# Nanobody variants against a bacterial DNA base-flipping protein

A glutamine on one helix of this bacterial DNA base-flipping protein sits at the center of the modelled site, where all of the starting nanobody's binding loops (the CDRs) converge.

Target sequence: MSEVDNFRQRVFQILAAIPEGQVTTYGDVAKLAGSPRAARQVGGVLKKLPEGSTLPWYRVVNRHGEISLQGEDFKRQRQALLAEGIIFQKGKIDLLKYGWKL

Starting nanobody: QLQLVESGGGLVQPGGSLRLSCEASGFTVSDLFMAWYRQAPGKQRELVAFIIGEGSANYADSVKGRFTISRDNAKNTVYLQMNSLRPEDTAIYYCAKLEVEGRITPTFYWGKGTPVTVSS

This is the structural model for those sequences.
Amino acid sequence: MSEVDNFRQRVFQILAAIPEGQVTTYGDVAKLAGSPRAARQVGGVLKKLPEGSTLPWYRVVNRHGEISLQGEDFKRQRQALLAEGIIFQKGKIDLLKYGWKL
Amino acid sequence: QLQLVESGGGLVQPGGSLRLSCEASGFTVSDLFMAWYRQAPGKQRELVAFIIGEGSANYADSVKGRFTISRDNAKNTVYLQMNSLRPEDTAIYYCAKLEVEGRITPTFYWGKGTPVTVSS
């Protein structure tokens, strides 16, 4: 399995481990996947999830606790997080309260 | 077919040490997400440590510096070395394998657990 495929698989496994009602950041996923400088690459992996995937891509936000997606993707992510009981304050999620403490 | 069997739990005094073992069958532990979780009475099961890829070890803040996860591929076994144990470490410890089938559906495979009690 290529190194690119290994990184994608590690990202998928980390996504699956994020508990409902909690979030993490692109940078933390990259660090947990063993490539701490690869936050942008995590974003690319999440955009390429197959249709029908149940992996919780929406539990990943930027380092400020904000949704970085735009348009319909922003709405989908926001709605999914609200459904899990996460509250936004001025467009931000309180990472001290909702952040994954791994 | 696919099994995870934990062992090494028991009763230990505060400050003591235990080494948990997770022997796998039906699959190879190398290059996979392998983890230890724990569940205390009345609490949700929580991730304690995991190893992914070529030995990248990650730990919950509550155990960092005290616990070490490791893998012995020749024995197809994952370990959790637990040092400086505290009463709050009391829980049933579960070995877990996480697989993401076809990049669509995550599946957790759990062992039966091994109980750890830290008490005077």
């Amino acid at each position: 399995m290529s190194e690119v495929d290994n990184f994608r698989q590690r990202v998928f496994q980390i996504l699956a481990a994020i508990p409902e009602g909690q979030v993490t950041t692109y940078g933390d996923v990259a660090k947990l996947a063993g490539s701490p400088r690869a936050a942008r690459q995590v974003g690319g992996v999440l955009k390429k999830l197959p249709e029908g995937s149940t992996l919780p891509w929406y539990r990943v936000v930027n380092r400020h606790g904000e949704i970085s997606l735009q348009g319909e993707d922003f709405k989908r992510q926001r709605q999914a997080l609200l459904a899990e009981g996460i509250i936004f304050q001025k467009g931000k999620i309180d990472l001290l309260k909702y952040g994954w403490k791994l | 077919q696919l099994q995870l069997v934990e062992s090494g739990g028991g009763l230990v005094q505060p400050g003591g040490s235990l080494r948990l073992s997770c022997e796998a069958s039906g699959f190879t532990v190398s290059d996979l997400f392998m983890a230890w979780y724990r569940q205390a009475p009345g609490k949700q099961r929580e991730l304690v440590a995991f190893i992914i890829g070529e030995g990248s070890a990650n730990y919950a803040d509550s155990v960092k510096g005290r616990f070490t996860i490791s893998r012995d591929n020749a024995k197809n076994t994952v370990y959790l070395q637990m040092n400086s144990l505290r009463p709050e470490d009391t829980a049933i410890y579960y070995c877990a394998k996480l697989e993401v089938e076809g990049r669509i559906t995550p599946t957790f495979y759990w062992g039966k657990g091994t109980p750890v009690t830290v008490s005077s």

Every structure here, and every gain, loss or lack of change, is computed rather than measured. Residues are numbered sequentially along each chain, not by an antibody scheme. Each round edits the binder and compares the result with the incumbent, the best design so far.

## Round 1: asparagine 58 to isoleucine

Asn58 in CDR2, which rests against the target's Leu32, becomes isoleucine. Predicted affinity decreases. Ile58 reaches the target's Leu102 as well as Leu32, but the binder's Ile52 leaves target Gln13. The branched side chain may shift CDR2 enough to outweigh the added hydrophobic contact.

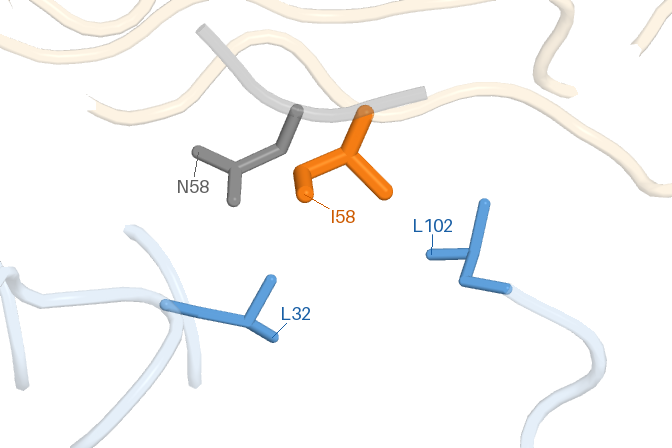
Asparagine 58 to isoleucine, with the old side chain gray, the new one orange and the target's Leu32 and Leu102 blue. Throughout, dashed lines are the polar contacts of just the one model drawn; the text follows the consensus of the predictions, so the two can differ.

## Round 2: phenylalanine 33 to tyrosine, proline 106 to glutamine

Before these edits, Phe33 in CDR1 lies against the target's Gln13, and Pro106 in CDR3 against its Ala16 and Leu55. The pair is disfavored by the calculation. Those contacts persist, while Tyr33 adds target Ala17 and a backbone hydrogen bond with Gln13, and Gln106 hydrogen-bonds to target Thr54. Burying polar groups may cost more than the bonds repay, though this round cannot separate the edits.

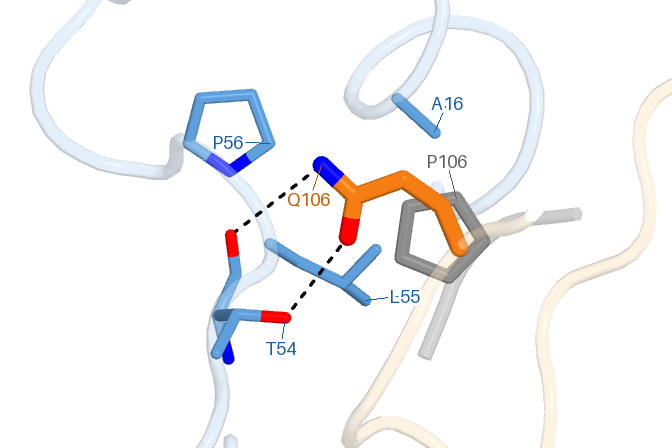
Proline 106 to glutamine, with the target's Ala16, Thr54, Leu55 and Pro56.

## Round 3: phenylalanine 33 to glutamine, leucine 98 to isoleucine

Phe33 and the CDR3 residue Leu98 both touch the target's Gln13, and Leu98 also meets its Ala16. Replacing them is predicted to destabilize the complex. Both new residues hydrogen-bond with Gln13, but Ile98 misses Ala16, and the binder's Ile52 moves from Gln13 to target Ile14. Reduced nonpolar cover over the helix is a plausible cause, from either edit or both.

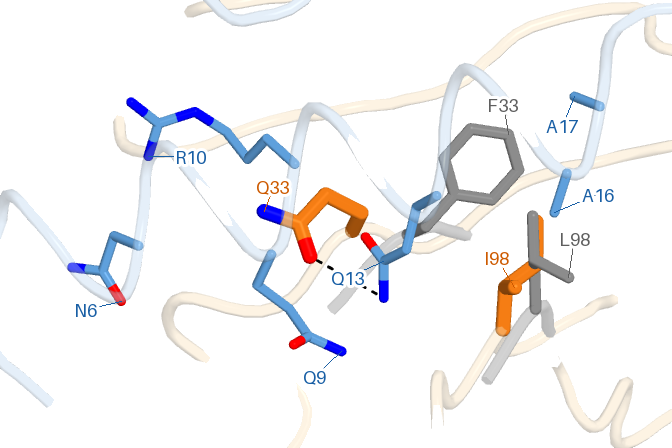
Leucine 98 to isoleucine and phenylalanine 33 to glutamine, along the target helix bearing Arg10, Gln13 and Ala16.

## Round 4: valine 100 to tryptophan

Tryptophan replaces Val100, a CDR3 residue nestled among the target's Phe12, Gln13 and Leu55. The edit is predicted to diminish binding. Trp100 retains only Phe12 and picks up target Gln9, while the binder's Arg103 loses its backbone hydrogen bond to target Ser53. The indole is probably too large for the space valine fills.

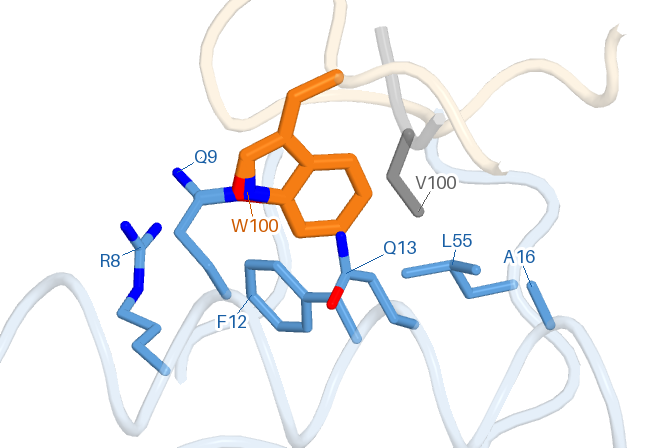
Valine 100 to tryptophan, near the target's Gln9, Phe12, Gln13 and Leu55.

## Round 5: phenylalanine 108 to asparagine

Phe108 in CDR3 only grazes the target's Ala16. With asparagine in its place, predicted affinity decreases. Asn108 makes no lasting contact with the target. So small a loss hardly explains the result, although the ring may help support the binder's own loop.

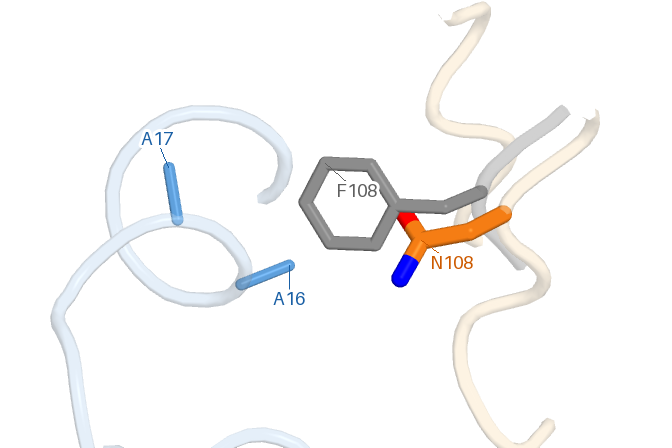
Phenylalanine 108 to asparagine, with the target's Ala16 and Ala17.

## Round 6: phenylalanine 50 to tyrosine

This edit adds a hydroxyl to Phe50 in CDR2, whose ring lies on the target's Leu32 and Leu102. The calculation disfavors it. Tyr50 keeps both, reaches target Ile14 and hydrogen-bonds to the Leu32 backbone. However, the binder's Ile52 parts from target Gln13, and its Val100 from target Leu55, suggesting that accommodating the hydroxyl disturbs the fit elsewhere.

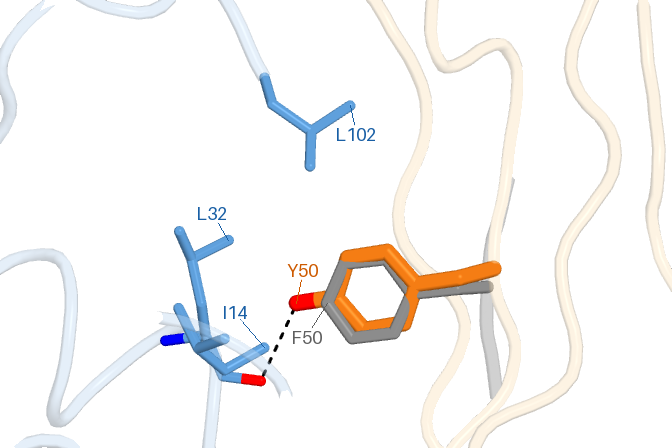
Phenylalanine 50 to tyrosine, with the target's Ile14, Leu32 and Leu102.

## Round 7: arginine 103 to lysine

Arg103 in CDR3 touches the target's Phe12 and Pro50, makes a backbone hydrogen bond to its Ser53, and sits near its similarly charged Arg8. Lysine leaves predicted affinity about the same, so the starting design remains the incumbent. Lys103 holds no steady contact, which suggests that the arginine's interactions bring little net benefit.

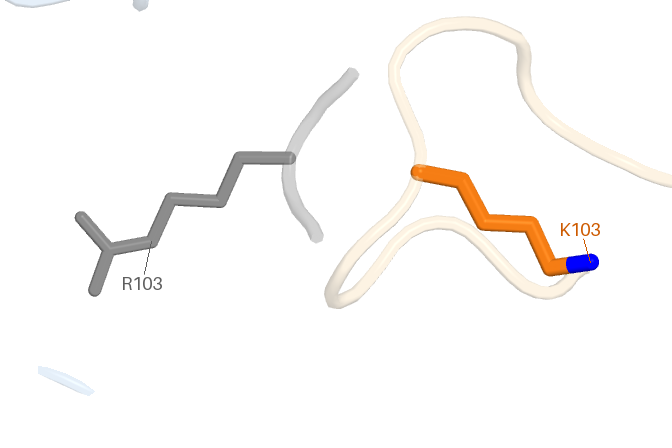
Arginine 103 to lysine, with the old binder laid onto the new pose and no target residue near enough to draw.

## Round 8: isoleucine 52 to leucine

Ile52 in CDR2, which leans on the target's Arg10 and Gln13, becomes its isomer leucine. Predicted affinity increases, and the variant becomes the incumbent. Leu52 keeps Arg10 and trades Gln13 for target Ala33, while the binder's Asn58 gains a hydrogen bond to the backbone of target Leu32. Moving the branch farther from the backbone likely lets CDR2 settle against this part of the target.

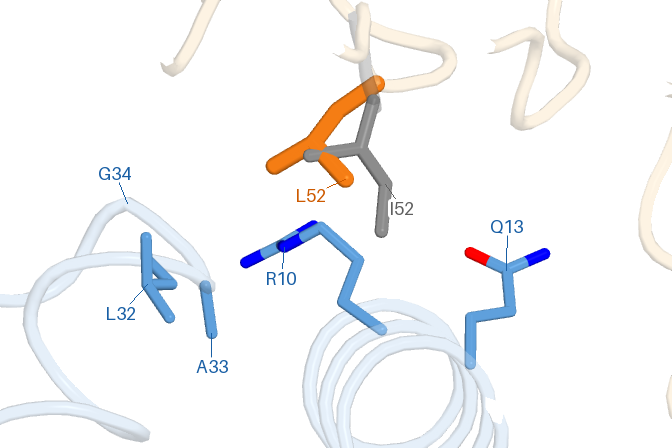
Isoleucine 52 to leucine, among the target's Arg10, Gln13, Leu32 and Ala33.

## Round 9: phenylalanine 33 to tyrosine

Phe33, still against the target's Gln13, becomes tyrosine with no accompanying edit. This is predicted to destabilize the complex greatly. Tyr33 also lies on Gln13, so the contacts do not explain the drop. An unsatisfied or awkwardly placed hydroxyl is one possibility, and tyrosine may also have contributed to the loss in round 2.

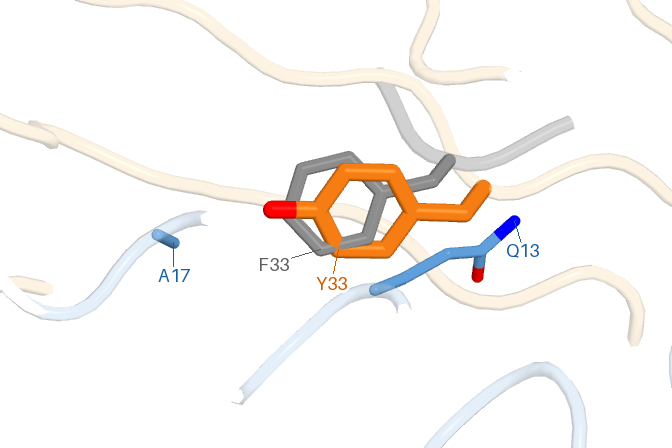
Phenylalanine 33 to tyrosine, with the target's Gln13 and Ala17.

## Round 10: arginine 103 to glycine

In the incumbent, Arg103 touches the target's Pro50 and makes a backbone hydrogen bond to its Ser53. Removing the side chain is predicted to boost binding, and glycine is carried forward. Gly103 keeps the Ser53 bond, although the binder's Thr105 loses a hydrogen bond to target Thr54. Glycine may let the loop turn with less strain than either arginine or lysine allows.

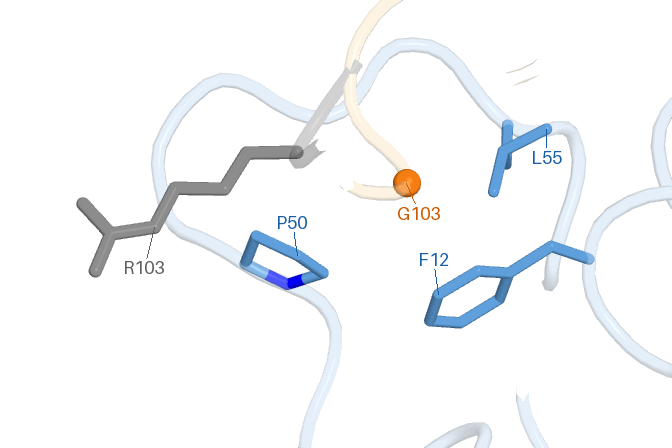
Arginine 103 to glycine, with the target's Phe12, Pro50 and Leu55.

## Round 11: proline 106 to isoleucine

Isoleucine replaces Pro106, which covers the target's Ala16 and Leu55. The calculation shows no clear preference, and proline stays. Ile106 covers the same residues, so this patch seems to need a modest nonpolar side chain more than it needs proline's rigid ring.

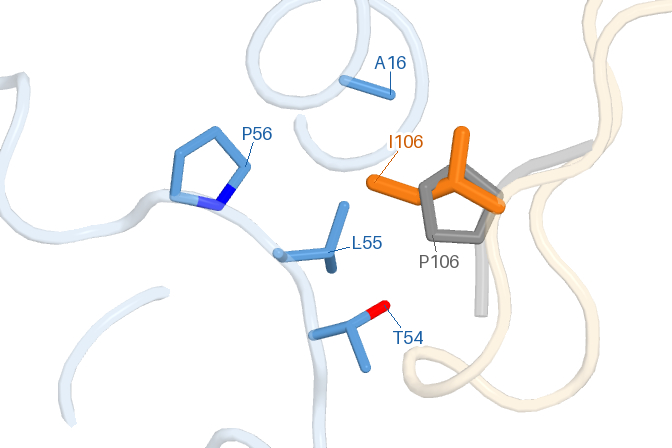
Proline 106 to isoleucine, with the target's Ala16, Thr54, Leu55 and Pro56.

## Round 12: isoleucine 104 to threonine

Ile104 in CDR3 holds the target's Thr54 through backbone hydrogen bonding. With threonine there, predicted affinity is essentially unchanged, and the incumbent stands. Thr104 preserves that bonding, touches target Pro50 and adds a backbone hydrogen bond with target Ser53. The main chain probably does most of the work here.

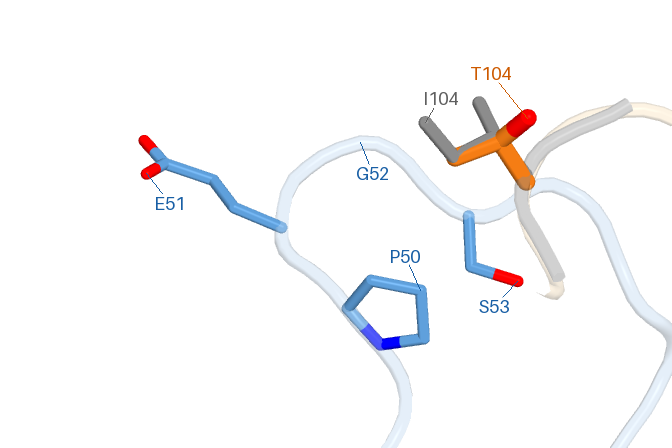
Isoleucine 104 to threonine, beside the target loop from Pro50 to Ser53.

## Round 13: glycine 53 to aspartate, glutamate 54 to asparagine

In CDR2, Gly53 has no stable partner on the target, and Glu54 only brushes its Arg10 and Ala33. Together the edits are predicted to stabilize the complex, and both enter the incumbent. Asp53 forms a salt bridge with Arg10, while Asn54 lies against that arginine and hydrogen-bonds to the Ala33 backbone. Short polar side chains appear to suit this charged edge, though neither edit can be credited alone.

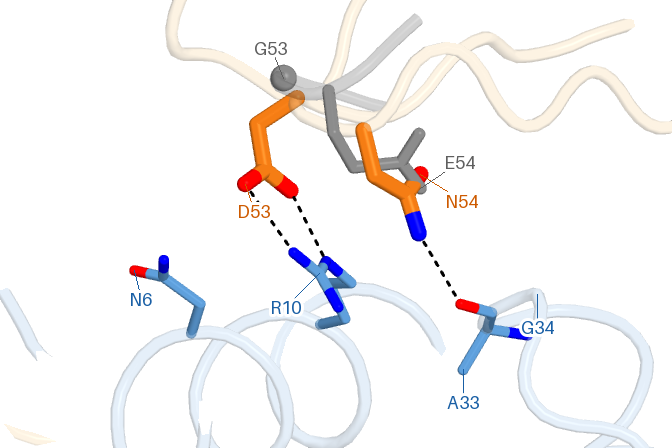
Glutamate 54 to asparagine and glycine 53 to aspartate, with the target's Asn6, Arg10, Ala33 and Gly34.

## Round 14: aspartate 53 to glycine, serine 56 to threonine

Asp53 pairs with the target's Arg10, and Ser56 in CDR2 skims its Leu32, Ala33 and Gly34. Editing both has little effect on predicted binding, so the incumbent is retained. The salt bridge disappears, as does the bond from the binder's Asn54 to Ala33, while Thr56 settles on Gly34. Either the lost interactions are worth little or threonine makes up for them.

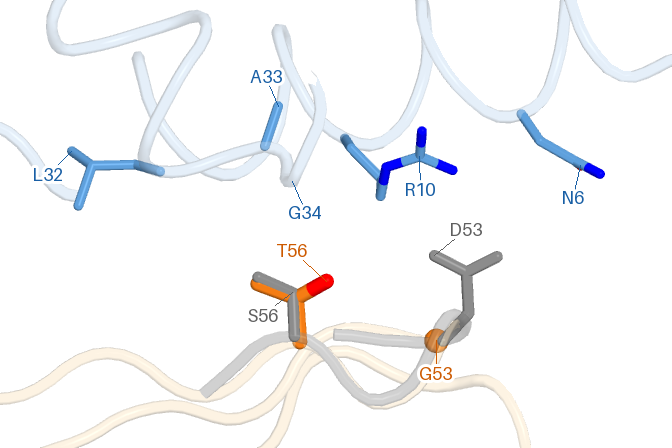
Serine 56 to threonine and aspartate 53 to glycine, near the target's Arg10, Leu32, Ala33 and Gly34.

## Round 15: asparagine 58 to methionine, leucine 98 to histidine

Asn58 touches the target's Leu32 and hydrogen-bonds to its backbone, while Leu98 spans target Gln13 and Ala16. The paired replacement is strongly disfavored by the calculation. Met58 touches Leu32 without the bond, and His98 hydrogen-bonds to Gln13 but leaves Ala16 to the binder's Phe108. The binder's Asn54 also loses its bond to target Ala33, and its Ile104 slips off target Ser53. Losing a polar anchor, putting a polar ring in a nonpolar spot, or both could be responsible.

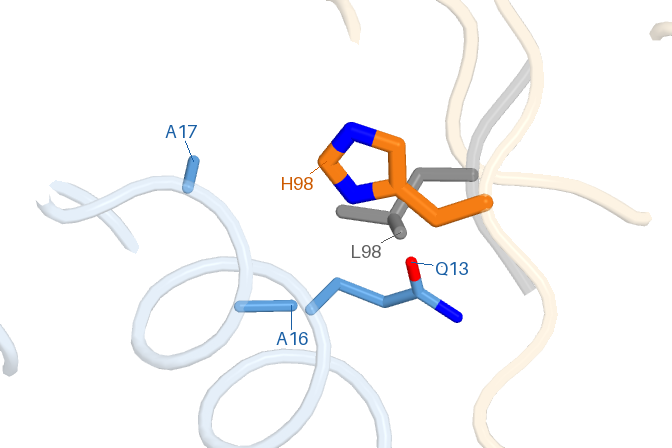
Leucine 98 to histidine, with the target's Gln13, Ala16 and Ala17.

## Round 16: asparagine 54 to proline

Proline replaces Asn54, which lies on the target's Arg10 and bonds to its Ala33 backbone. Predicted affinity decreases sharply. Pro54 has no lasting target contact, the binder's Leu52 moves from Ala33 to target Ile14, and its Phe50 loses Ile14. Binder Leu98 gains a backbone hydrogen bond with target Gln13. Proline cannot donate a hydrogen bond and restricts the backbone, so it probably both removes an anchor and reshapes CDR2.

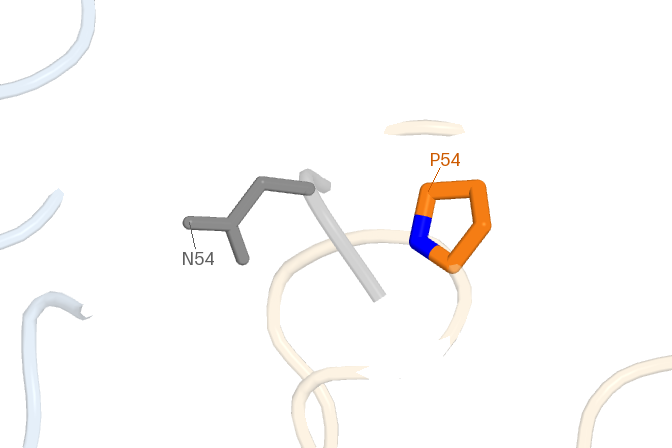
Asparagine 54 to proline, with the old binder laid onto the new pose and no target residue close enough to show.

## Round 17: phenylalanine 33 to threonine, proline 106 to isoleucine

Phe33 covers the target's Gln13, and Pro106 its Ala16 and Leu55. These edits are predicted to diminish binding and are not kept. Thr33 touches and hydrogen-bonds to Gln13, while Ile106 preserves proline's contacts. Since isoleucine alone is neutral on the earlier incumbent of round 11, the missing aromatic ring is the likelier cause.

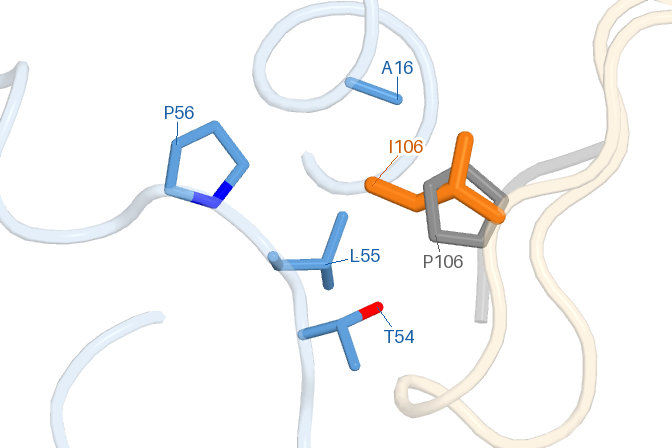
Proline 106 to isoleucine, beside the target's Ala16, Thr54, Leu55 and Pro56.

## The final design

The best design of the series is the incumbent from round 13, and its predicted affinity is far above that of the start. It carries isoleucine 52 to leucine, glycine 53 to aspartate, glutamate 54 to asparagine and arginine 103 to glycine. Its interface is modelled with confidence.

Final nanobody: QLQLVESGGGLVQPGGSLRLSCEASGFTVSDLFMAWYRQAPGKQRELVAFILDNGSANYADSVKGRFTISRDNAKNTVYLQMNSLRPEDTAIYYCAKLEVEGGITPTFYWGKGTPVTVSS

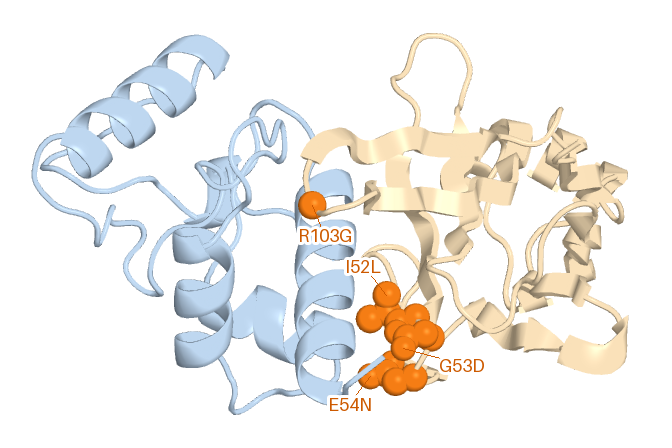
The whole final complex, with the target pale blue, the binder pale orange and the side chains that differ from the start as orange spheres.

## What this target wants from a binder

Around the target's Gln13, Ala16 and Leu55, the predictions favor well-fitted nonpolar side chains on the binder: Phe33, Leu98, a compact Val100, and proline or isoleucine at 106. The evidence for Leu98 comes only from paired edits. The binder's Phe50 and framework Leu47 cover a second hydrophobic patch, formed by target Ile14, Leu32, Trp100 and Leu102, and framework Asp61 pairs with the backbone of target Lys101. Neither framework position is tested.

Near the target's Arg10 and Ala33, the predictions favor a CDR2 with Leu52 and short polar residues. Asn54 and Asn58 bond to the target's backbone, and Asp53 supplies a salt bridge that may be dispensable. Along the target's Ser53 and Thr54, CDR3 attaches largely through its backbone, with glycine preferred at 103 and either isoleucine or threonine accepted at 104.

On the binder, the predictions argue against hydroxyls on the rings at 33 and 50, tryptophan at 100, proline at 54, hydrophobic replacements for Asn58 and asparagine in place of Phe108. They also argue against trading nonpolar fit for hydrogen bonds to the target's Gln13, since every variant that gains such a bond is disfavored.